User: The target is an Smr domain-containing protein from Lentisphaerota.

Target sequence: MSSKKNKKVMYHYDMELDLHGCNAEDAIVLLDRTILANENSSIMVIHGKGSGILRRAVRDFLKGNRFVRDVHYGEDINIIGADGITVVYTL

Starting nanobody (VHH), numbered sequentially rather than by an antibody scheme: EVQLVESGGGLVQPGRSLTLSCAASGFTFSGTFAGWYRQAPGKQRELVAAIYSRYTIYADSVKGRFTISRDNAKNSIYLQMNSLRPEDTALYYCAAFLPGEAGPYWGQGTQVTVSS

The two are predicted to dock like this:
């Protein structure tokens, strides 16, 4: 009897940015500088779920960012860590 | 005048360690986003590690092997590179983003070569 295991898709990323435990102000500075520092790159941003404050701050900052090519939310792409993660593709 | 001067590169065997140093003048590293980039032949320059305030950032490829640090008294940042691999061979640059400036200042680079 064969069985098929369900597992989350592993996303390739060039950089991991761990923001859990950061206050929102420092997290946005780190995110901004990491985006500017990593052209044509993929960044796995770990912000956690928590109260949603940091997640919202991160995701709001990314909307319309001139140096961001694309954004994938962890819960939308079946990635390990789900809604505690946002993947950013930089220009 | 802002200057960043790297040192500590060299030729080492796989599995060995090196420490890179970067001394700054014309500004202080405290309060800046600063770090190490590398560029291998035929590849794009990539951020290896960065430090801002109490936070550190690492490329996935070096996580667990490299450690960035800052010594405010010496106005320097360091990159401790352990368990070096041939794939770490590159020209390593120090860089710092100063407040209010769009791009970083760069050092001249120091060569790291990992070969048996």
């Amino acid at each position: 009897m064969s069985s098929k295991k369900n597992k989350k898709v592993m996303y390739h990323y060039d950089m991991e940015l761990d923001l859990h435990g950061c206050n929102a102000e420092d997290a946005i500075v780190l995110l901004d500088r990491t985006i500017l520092a990593n052209e044509n790159s993929s960044i796995m941003v770990i912000h956690g779920k928590g109260s949603g404050i940091l997640r919202r701050a991160v995701r709001d900052f990314l909307k319309g960012n001139r140096f961001v090519r694309d954004v994938h939310y962890g819960e939308d792409i079946n990635i390990i860590g789900a809604d505690g993660i946002t993947v950013v593709y930089t220009l | 005048e802002v200057q960043l001067v790297e040192s500590g590169g060299g030729l080492v065997q796989p599995g060995r360690s090196l420490t890179l140093s970067c001394a700054a003048s014309g500004f202080t590293f405290s309060g800046t986003f600063a770090g190490w980039y590398r560029q291998a032949p035929g590849k794009q320059r990539e951020l290896v590690a960065a430090i801002y305030s109490r936070y550190t950032i690492y490329a996935d490829s070096v996580k667990g092997r490299f450690t960035i640090s800052r010594d405010n008294a010496k106005n320097s940042i360091y990159l401790q590179m352990n368990s070096l691999r041939p794939e770490d061979t590159a020209l390593y640059y120090c860089a710092a983003f100063l407040p209010g400036e769009a791009g970083p200042y760069w050092g001249q680079g120091t060569q790291v070569t990992v070969s048996s």

Every structure and outcome here comes from computed predictions, not from measurement.

What does p.Ala59Glu do to the binder?

Reply: Predicted affinity falls. Ala59, in CDR2, only grazes target Asp14 and Met15, and with glutamate there the nanobody has no reliably predicted position on the target. A longer, negative side chain is probably unwelcome so close to an aspartate. The starting design remains the running best.

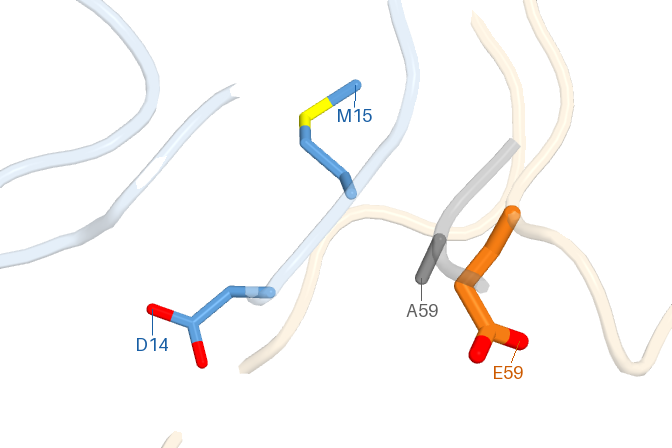
The p.Ala59Glu edit beside target Asp14 and Met15, with the old side chain gray, the new one orange and target residues blue. Dashes in these pictures mark polar contacts in a single prediction; a bond that most other predictions lack is treated as absent in the text.

User: How does p.Tyr55Phe fare?

Reply: Predicted binding is about the same. Tyr55, in CDR2, rests against target Cys22, Asp26 and Leu30 and hydrogen-bonds to Asp26. Phenylalanine lacks the hydroxyl and loses the aspartate contact but keeps the other two, while binder Asp60 gains a backbone-to-backbone hydrogen bond with target Asp14. The ring seems to matter more than the hydroxyl. The running best keeps tyrosine.

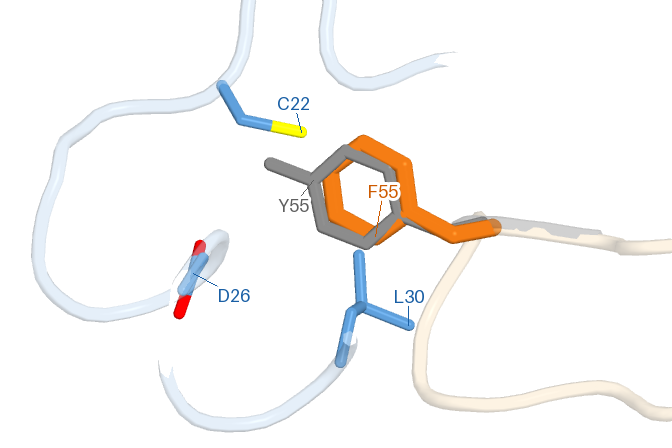
The p.Tyr55Phe edit with target Cys22, Asp26 and Leu30.

User: What about p.Ala102Ile, in CDR3?

Reply: This design is predicted to bind better and becomes the running best. Alanine just brushes target Leu36, whereas isoleucine also reaches target Arg66 and Phe67, though all three contacts are light. Elsewhere, binder Phe33 gains contact with target Ala37, and binder Gln44 hydrogen-bonds to the backbone of target Glu39. The benefit may come from the added hydrophobic surface, these distant adjustments, or both.

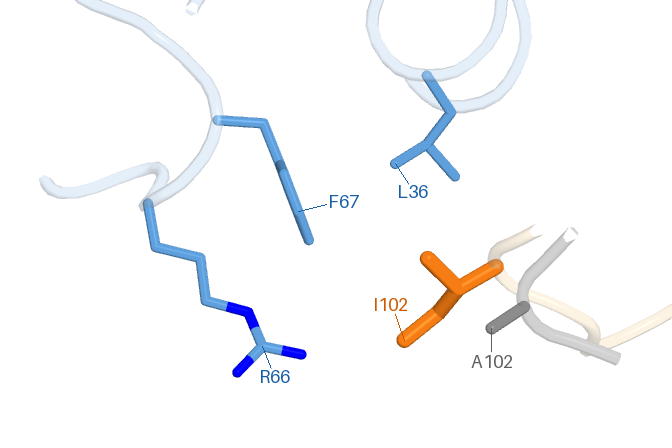
The p.Ala102Ile edit with target Leu36, Arg66 and Phe67.

User: What happens with p.Phe33Tyr?

Reply: Predicted affinity falls sharply. Binder Phe33, in CDR1, lies against Arg33 and Ala37 of a target helix. Tyrosine instead contacts target Leu30 and Arg33 and hydrogen-bonds to target Thr34. Meanwhile, binder Ile57 leaves target Met15, and the hydrogen bonds from binder Gln44 and Glu101 to target Glu39 and Arg33 disappear. Accommodating the hydroxyl may shift the interface at a cost that the new bond cannot repay. Phenylalanine stays.

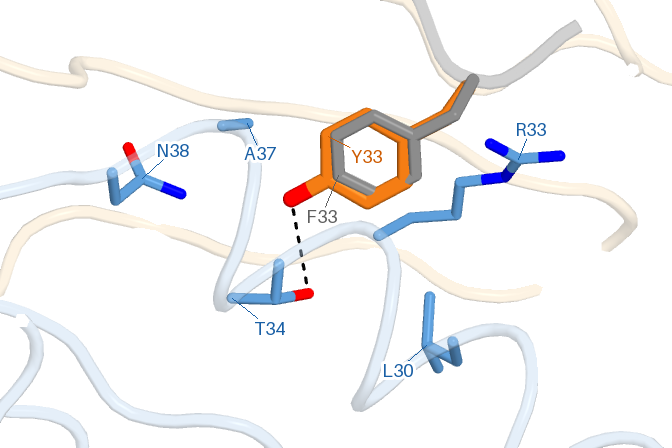
The p.Phe33Tyr edit with target Leu30, Arg33, Thr34, Ala37 and Asn38.

User: And p.Phe33Asp?

Reply: Predicted binding is far weaker, so the edit is dropped. Phenylalanine's contacts with target Arg33 and Ala37 give way to a complex too uncertain to interpret. Aspartate could in principle pair with the arginine, but a short, charged group is probably a poor substitute for a broad nonpolar ring.

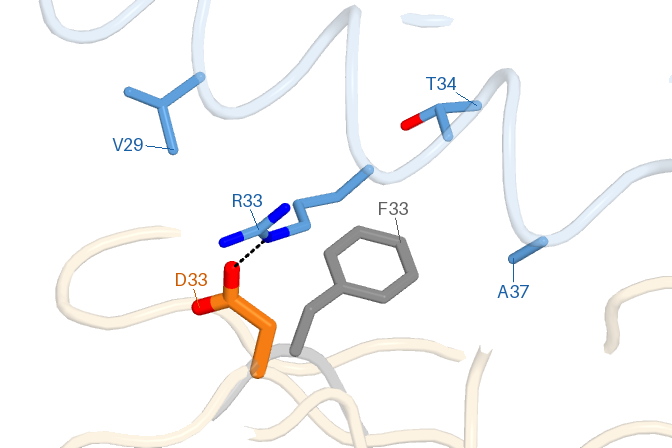
The p.Phe33Asp edit with target Val29, Arg33, Thr34 and Ala37.

User: What does p.Phe33Trp give?

Reply: The design is predicted to bind much worse. Where phenylalanine sits against target Arg33 and Ala37, tryptophan yields no dependable binding arrangement. Being aromatic is apparently not enough, and the double ring may be the wrong size or shape. The running best is unchanged.

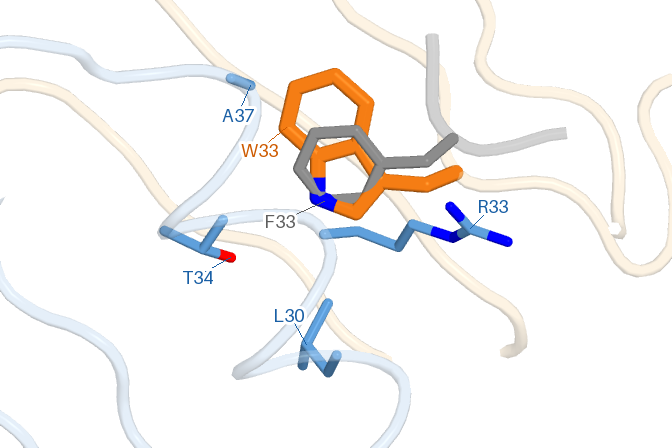
The p.Phe33Trp edit with target Leu30, Arg33, Thr34 and Ala37.

User: How about p.Ser53Lys?

Reply: Predicted affinity rises. Ser53, in CDR2, has no consistent contact with the target, but lysine reaches target Asp26, lies against it and forms a salt bridge. Its length and positive charge plausibly put an idle position to use. Binder Phe33 also trades target Ala37 for Leu30, and binder Gln44 loses its bond to target Glu39. Lys53 joins Ile102 in the running best.

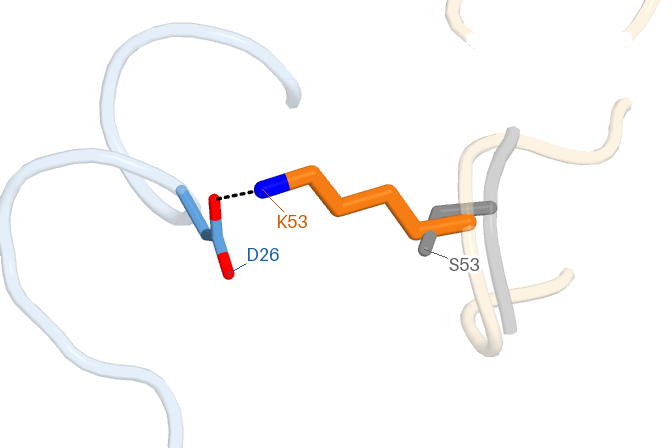
The p.Ser53Lys edit with target Asp26.

User: What comes of p.Tyr52Arg + p.Tyr55Gln?

Reply: Predicted binding is much weaker, and neither edit is kept. In the running best, Tyr52 covers target Val29 and Leu30, while Tyr55 meets target Cys22, Asp26 and Leu30. With both replaced, the nanobody cannot be placed with confidence. Flexible polar side chains probably cover this partly hydrophobic patch poorly, though the effects of the two edits cannot be separated.

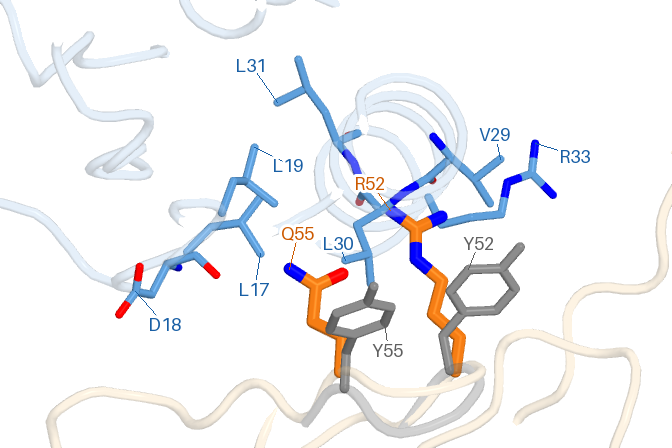
The p.Tyr52Arg + p.Tyr55Gln variant laid onto the earlier design's pose, with target residues including Leu17, Val29, Leu30 and Arg33.

User: What is the effect of p.Lys53Arg?

Reply: Predicted affinity is essentially unchanged. Like lysine, arginine lies against target Asp26 and forms a salt bridge with it, which suggests that either long, positive side chain will serve. The running best retains lysine.

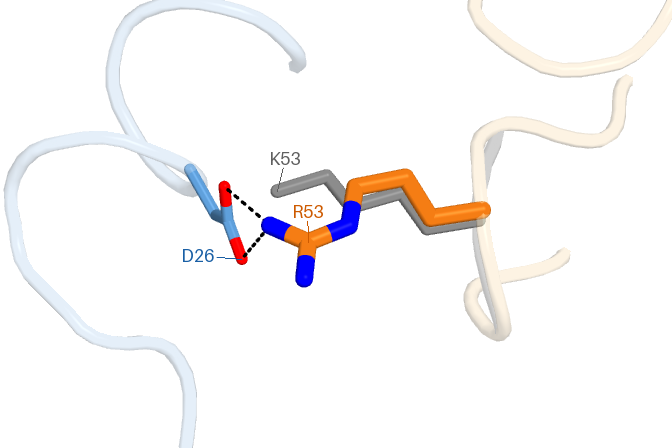
The p.Lys53Arg edit with target Asp26.

User: How does p.Phe33Trp behave now that the binder has Lys53?

Reply: Predicted affinity again falls steeply. This time there is an interpretable complex: tryptophan keeps phenylalanine's contacts with target Leu30 and Arg33 and adds Ala37. Binder Tyr52 gains target Asp26, and binder Ile57 exchanges target Thr34 for Leu30. These contacts do not explain so large a loss, and they show that touching more residues need not help. Binder Phe33 remains.

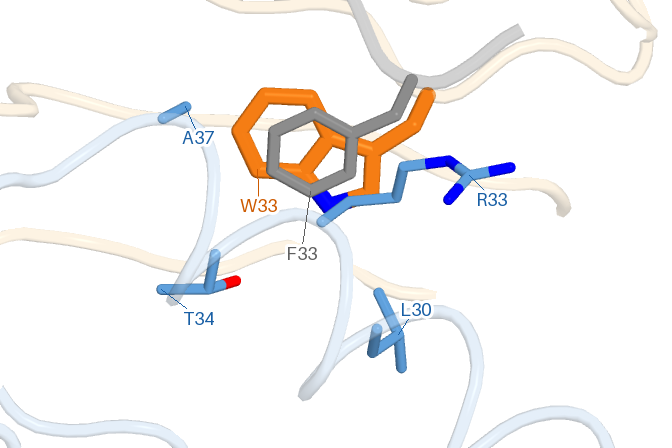
The p.Phe33Trp edit beside target Leu30, Arg33, Thr34 and Ala37.

User: What about p.Lys53Ser + p.Tyr55His?

Reply: This design is predicted to bind far worse and is set aside. It removes the salt bridge to target Asp26 and replaces the ring that lies on target Cys22, Asp26 and Leu30, and no trustworthy complex emerges. The earlier running best with Ser53 and Tyr55 does have a defined interface, so the smaller, more polar histidine probably adds to the cost of losing lysine.

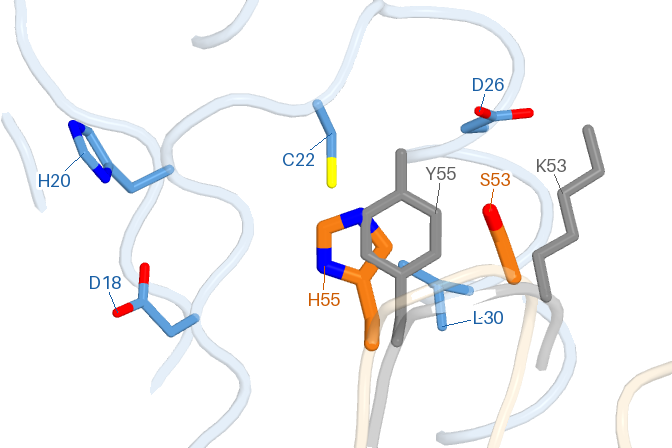
The p.Lys53Ser + p.Tyr55His edits with target Asp18, His20, Cys22, Asp26 and Leu30.

User: How does p.Ile57Asn compare with the running best?

Reply: Predicted binding holds roughly level. Ile57, in CDR2, contacts target Met15 and Thr34, whereas asparagine contacts target Leu17. Binder Phe97 loses target Arg33, but binder Asp60 also no longer sits near the like charge of target Glu16. These changes may offset each other, or the position may simply be tolerant. Isoleucine is kept.

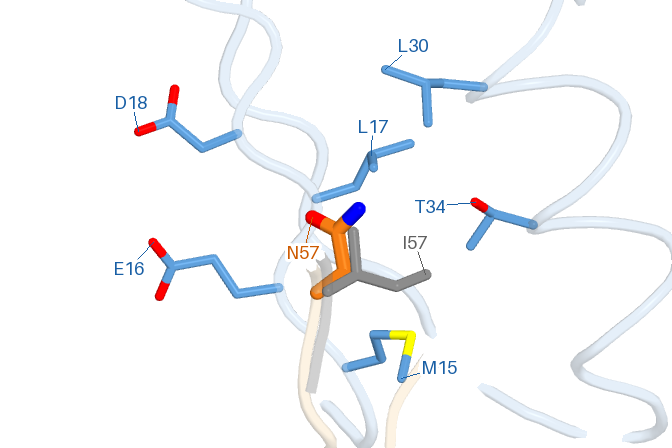
The p.Ile57Asn edit with target residues including Met15, Glu16, Leu17 and Thr34.

User: And p.Tyr55Leu?

Reply: Predicted binding is weaker. Leucine keeps the contact with target Leu30 but loses Cys22 and Asp26, along with the hydrogen bond. Binder Phe33 gains target Ala37, and binder Asp60 is no longer close to target Glu16, but this evidently does not compensate. A branched side chain seems unable to span the patch as a flat ring does, so tyrosine stays.

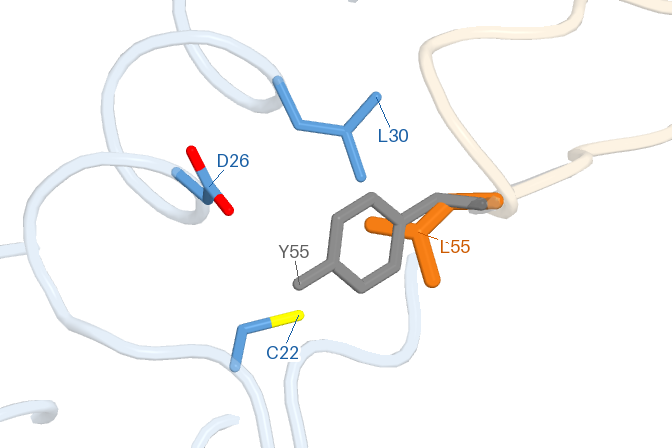
The p.Tyr55Leu edit with target Cys22, Asp26 and Leu30.

User: What does p.Tyr55Ala do?

Reply: Predicted affinity falls a long way, and the edit is discarded. A methyl group replaces the ring that bridges target Cys22, Asp26 and Leu30, and the nanobody's placement becomes uncertain. The trend from phenylalanine through leucine to alanine suggests that this position depends on a broad packing surface.

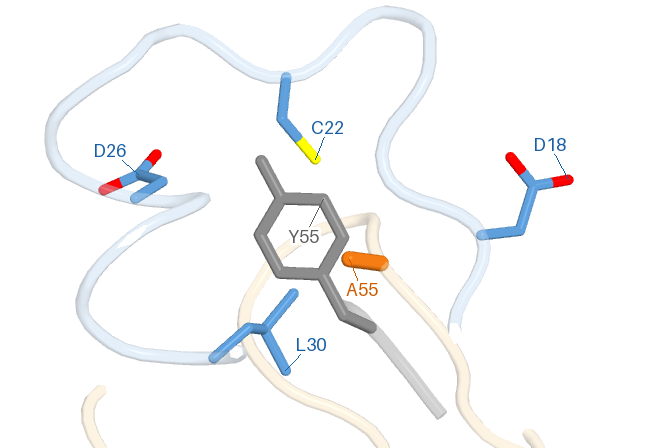
The p.Tyr55Ala edit with target Asp18, Cys22, Asp26 and Leu30.

User: How does p.Phe33Glu turn out?

Reply: The design is predicted to bind much worse. Phenylalanine rests on target Leu30 and Arg33, while the glutamate variant has no well-defined fit. Its extra reach over aspartate brings no rescue, so the site appears to need a nonpolar ring more than a charge partner for the arginine. The running best stands.

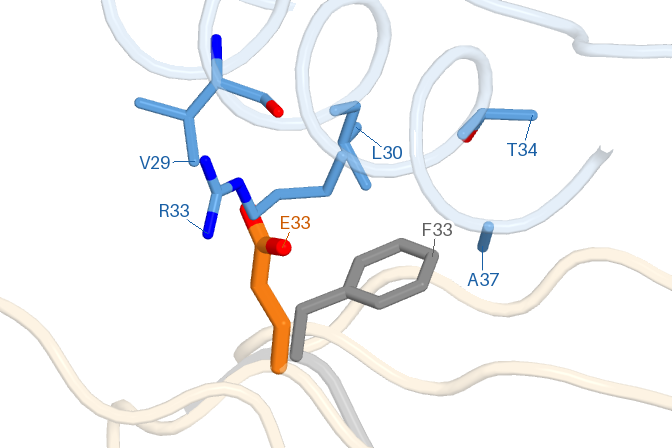
The p.Phe33Glu variant laid onto the earlier design's pose, with target Val29, Leu30, Arg33, Thr34 and Ala37.

User: What happens with p.Ala34Ser + p.Tyr52Trp?

Reply: Predicted binding is stronger, and both edits enter the running best. Binder position 34, in CDR1, makes no lasting target contact as either alanine or serine. Trp52 keeps tyrosine's contacts with target Val29 and Leu30 and extends to Asp26. Binder Lys53 stops packing against that aspartate but keeps its salt bridge, and binder Phe33 and Phe97 lose target Leu30 and Arg33, respectively. Wider coverage of the helix by tryptophan is plausible as a cause, but neither edit appears alone, and serine could act indirectly.

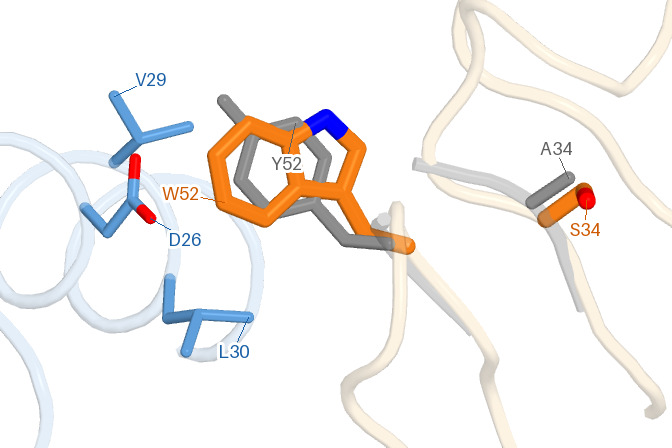
The p.Ala34Ser + p.Tyr52Trp edits with target Asp26, Val29 and Leu30.

User: What about p.Phe97Glu + p.Leu98Gln, in CDR3?

Reply: Predicted affinity falls sharply. Binder Phe97 lies against target Leu36 and Ala37, and glutamate exchanges that packing for a salbridge-forming approach to target Arg33. Binder Leu98 skims the same arginine, while glutamine makes no consistent contact. Binder Ile57 gains target Leu17, but the hydrogen bonds from binder Tyr37, Gln44 and Glu101 are lost. The salt bridge apparently cannot replace the hydrophobic contact and surrounding bonds, although either edit could contribute. Neither is carried forward.

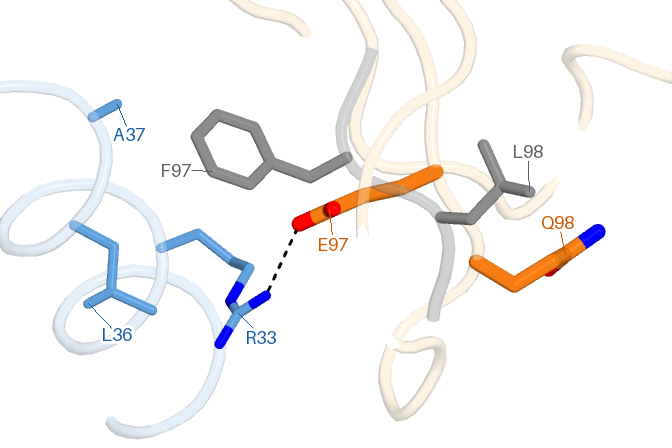
The p.Phe97Glu + p.Leu98Gln edits with target Arg33, Leu36 and Ala37.

User: Which design is best overall?

Reply: It carries p.Ala34Ser + p.Tyr52Trp + p.Ser53Lys + p.Ala102Ile. It is predicted to bind far better than the starting design, with moderate confidence in the modelled interface.

Its sequence: EVQLVESGGGLVQPGRSLTLSCAASGFTFSGTFSGWYRQAPGKQRELVAAIWKRYTIYADSVKGRFTISRDNAKNSIYLQMNSLRPEDTALYYCAAFLPGEIGPYWGQGTQVTVSS

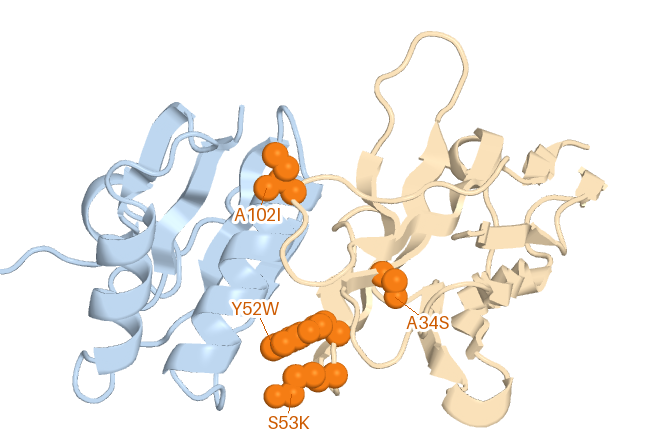
The whole final complex, with the target pale blue, the binder pale orange and the side chains that differ from the start as orange spheres.

User: What does this target want from a binder?

Reply: The predictions favor aromatic side chains along the target's helical surface from Asp26 to Ala37. At binder position 33 they prefer phenylalanine to every alternative tried. At 55 they accept tyrosine or phenylalanine, and at 52 they favor tryptophan, seen only together with Ser34. Lysine or arginine at 53 complements target Asp26, while hydrophobic Phe97 and Ile102 in CDR3 cover target Leu36. Binder position 57 accepts isoleucine or asparagine.

The modelled framework contributes too, though no edit tests these positions. Binder Tyr37, Gln44 and Asp60 hydrogen-bond to target Ala37, Asn40 and Asp14, respectively. Binder Leu47 rests on target Met15 and Asn38, and binder Lys63 pairs with target Glu16.

On the binder, the predictions argue against enlarging the ring at 33, placing an acid at 33 or 59, and replacing the ring at 55 with leucine or alanine. They also disfavor the paired polar replacements involving 52, 55, 97 and 98. Overall, they favor adding a charge pair from an unused position over giving up an aromatic contact to make one.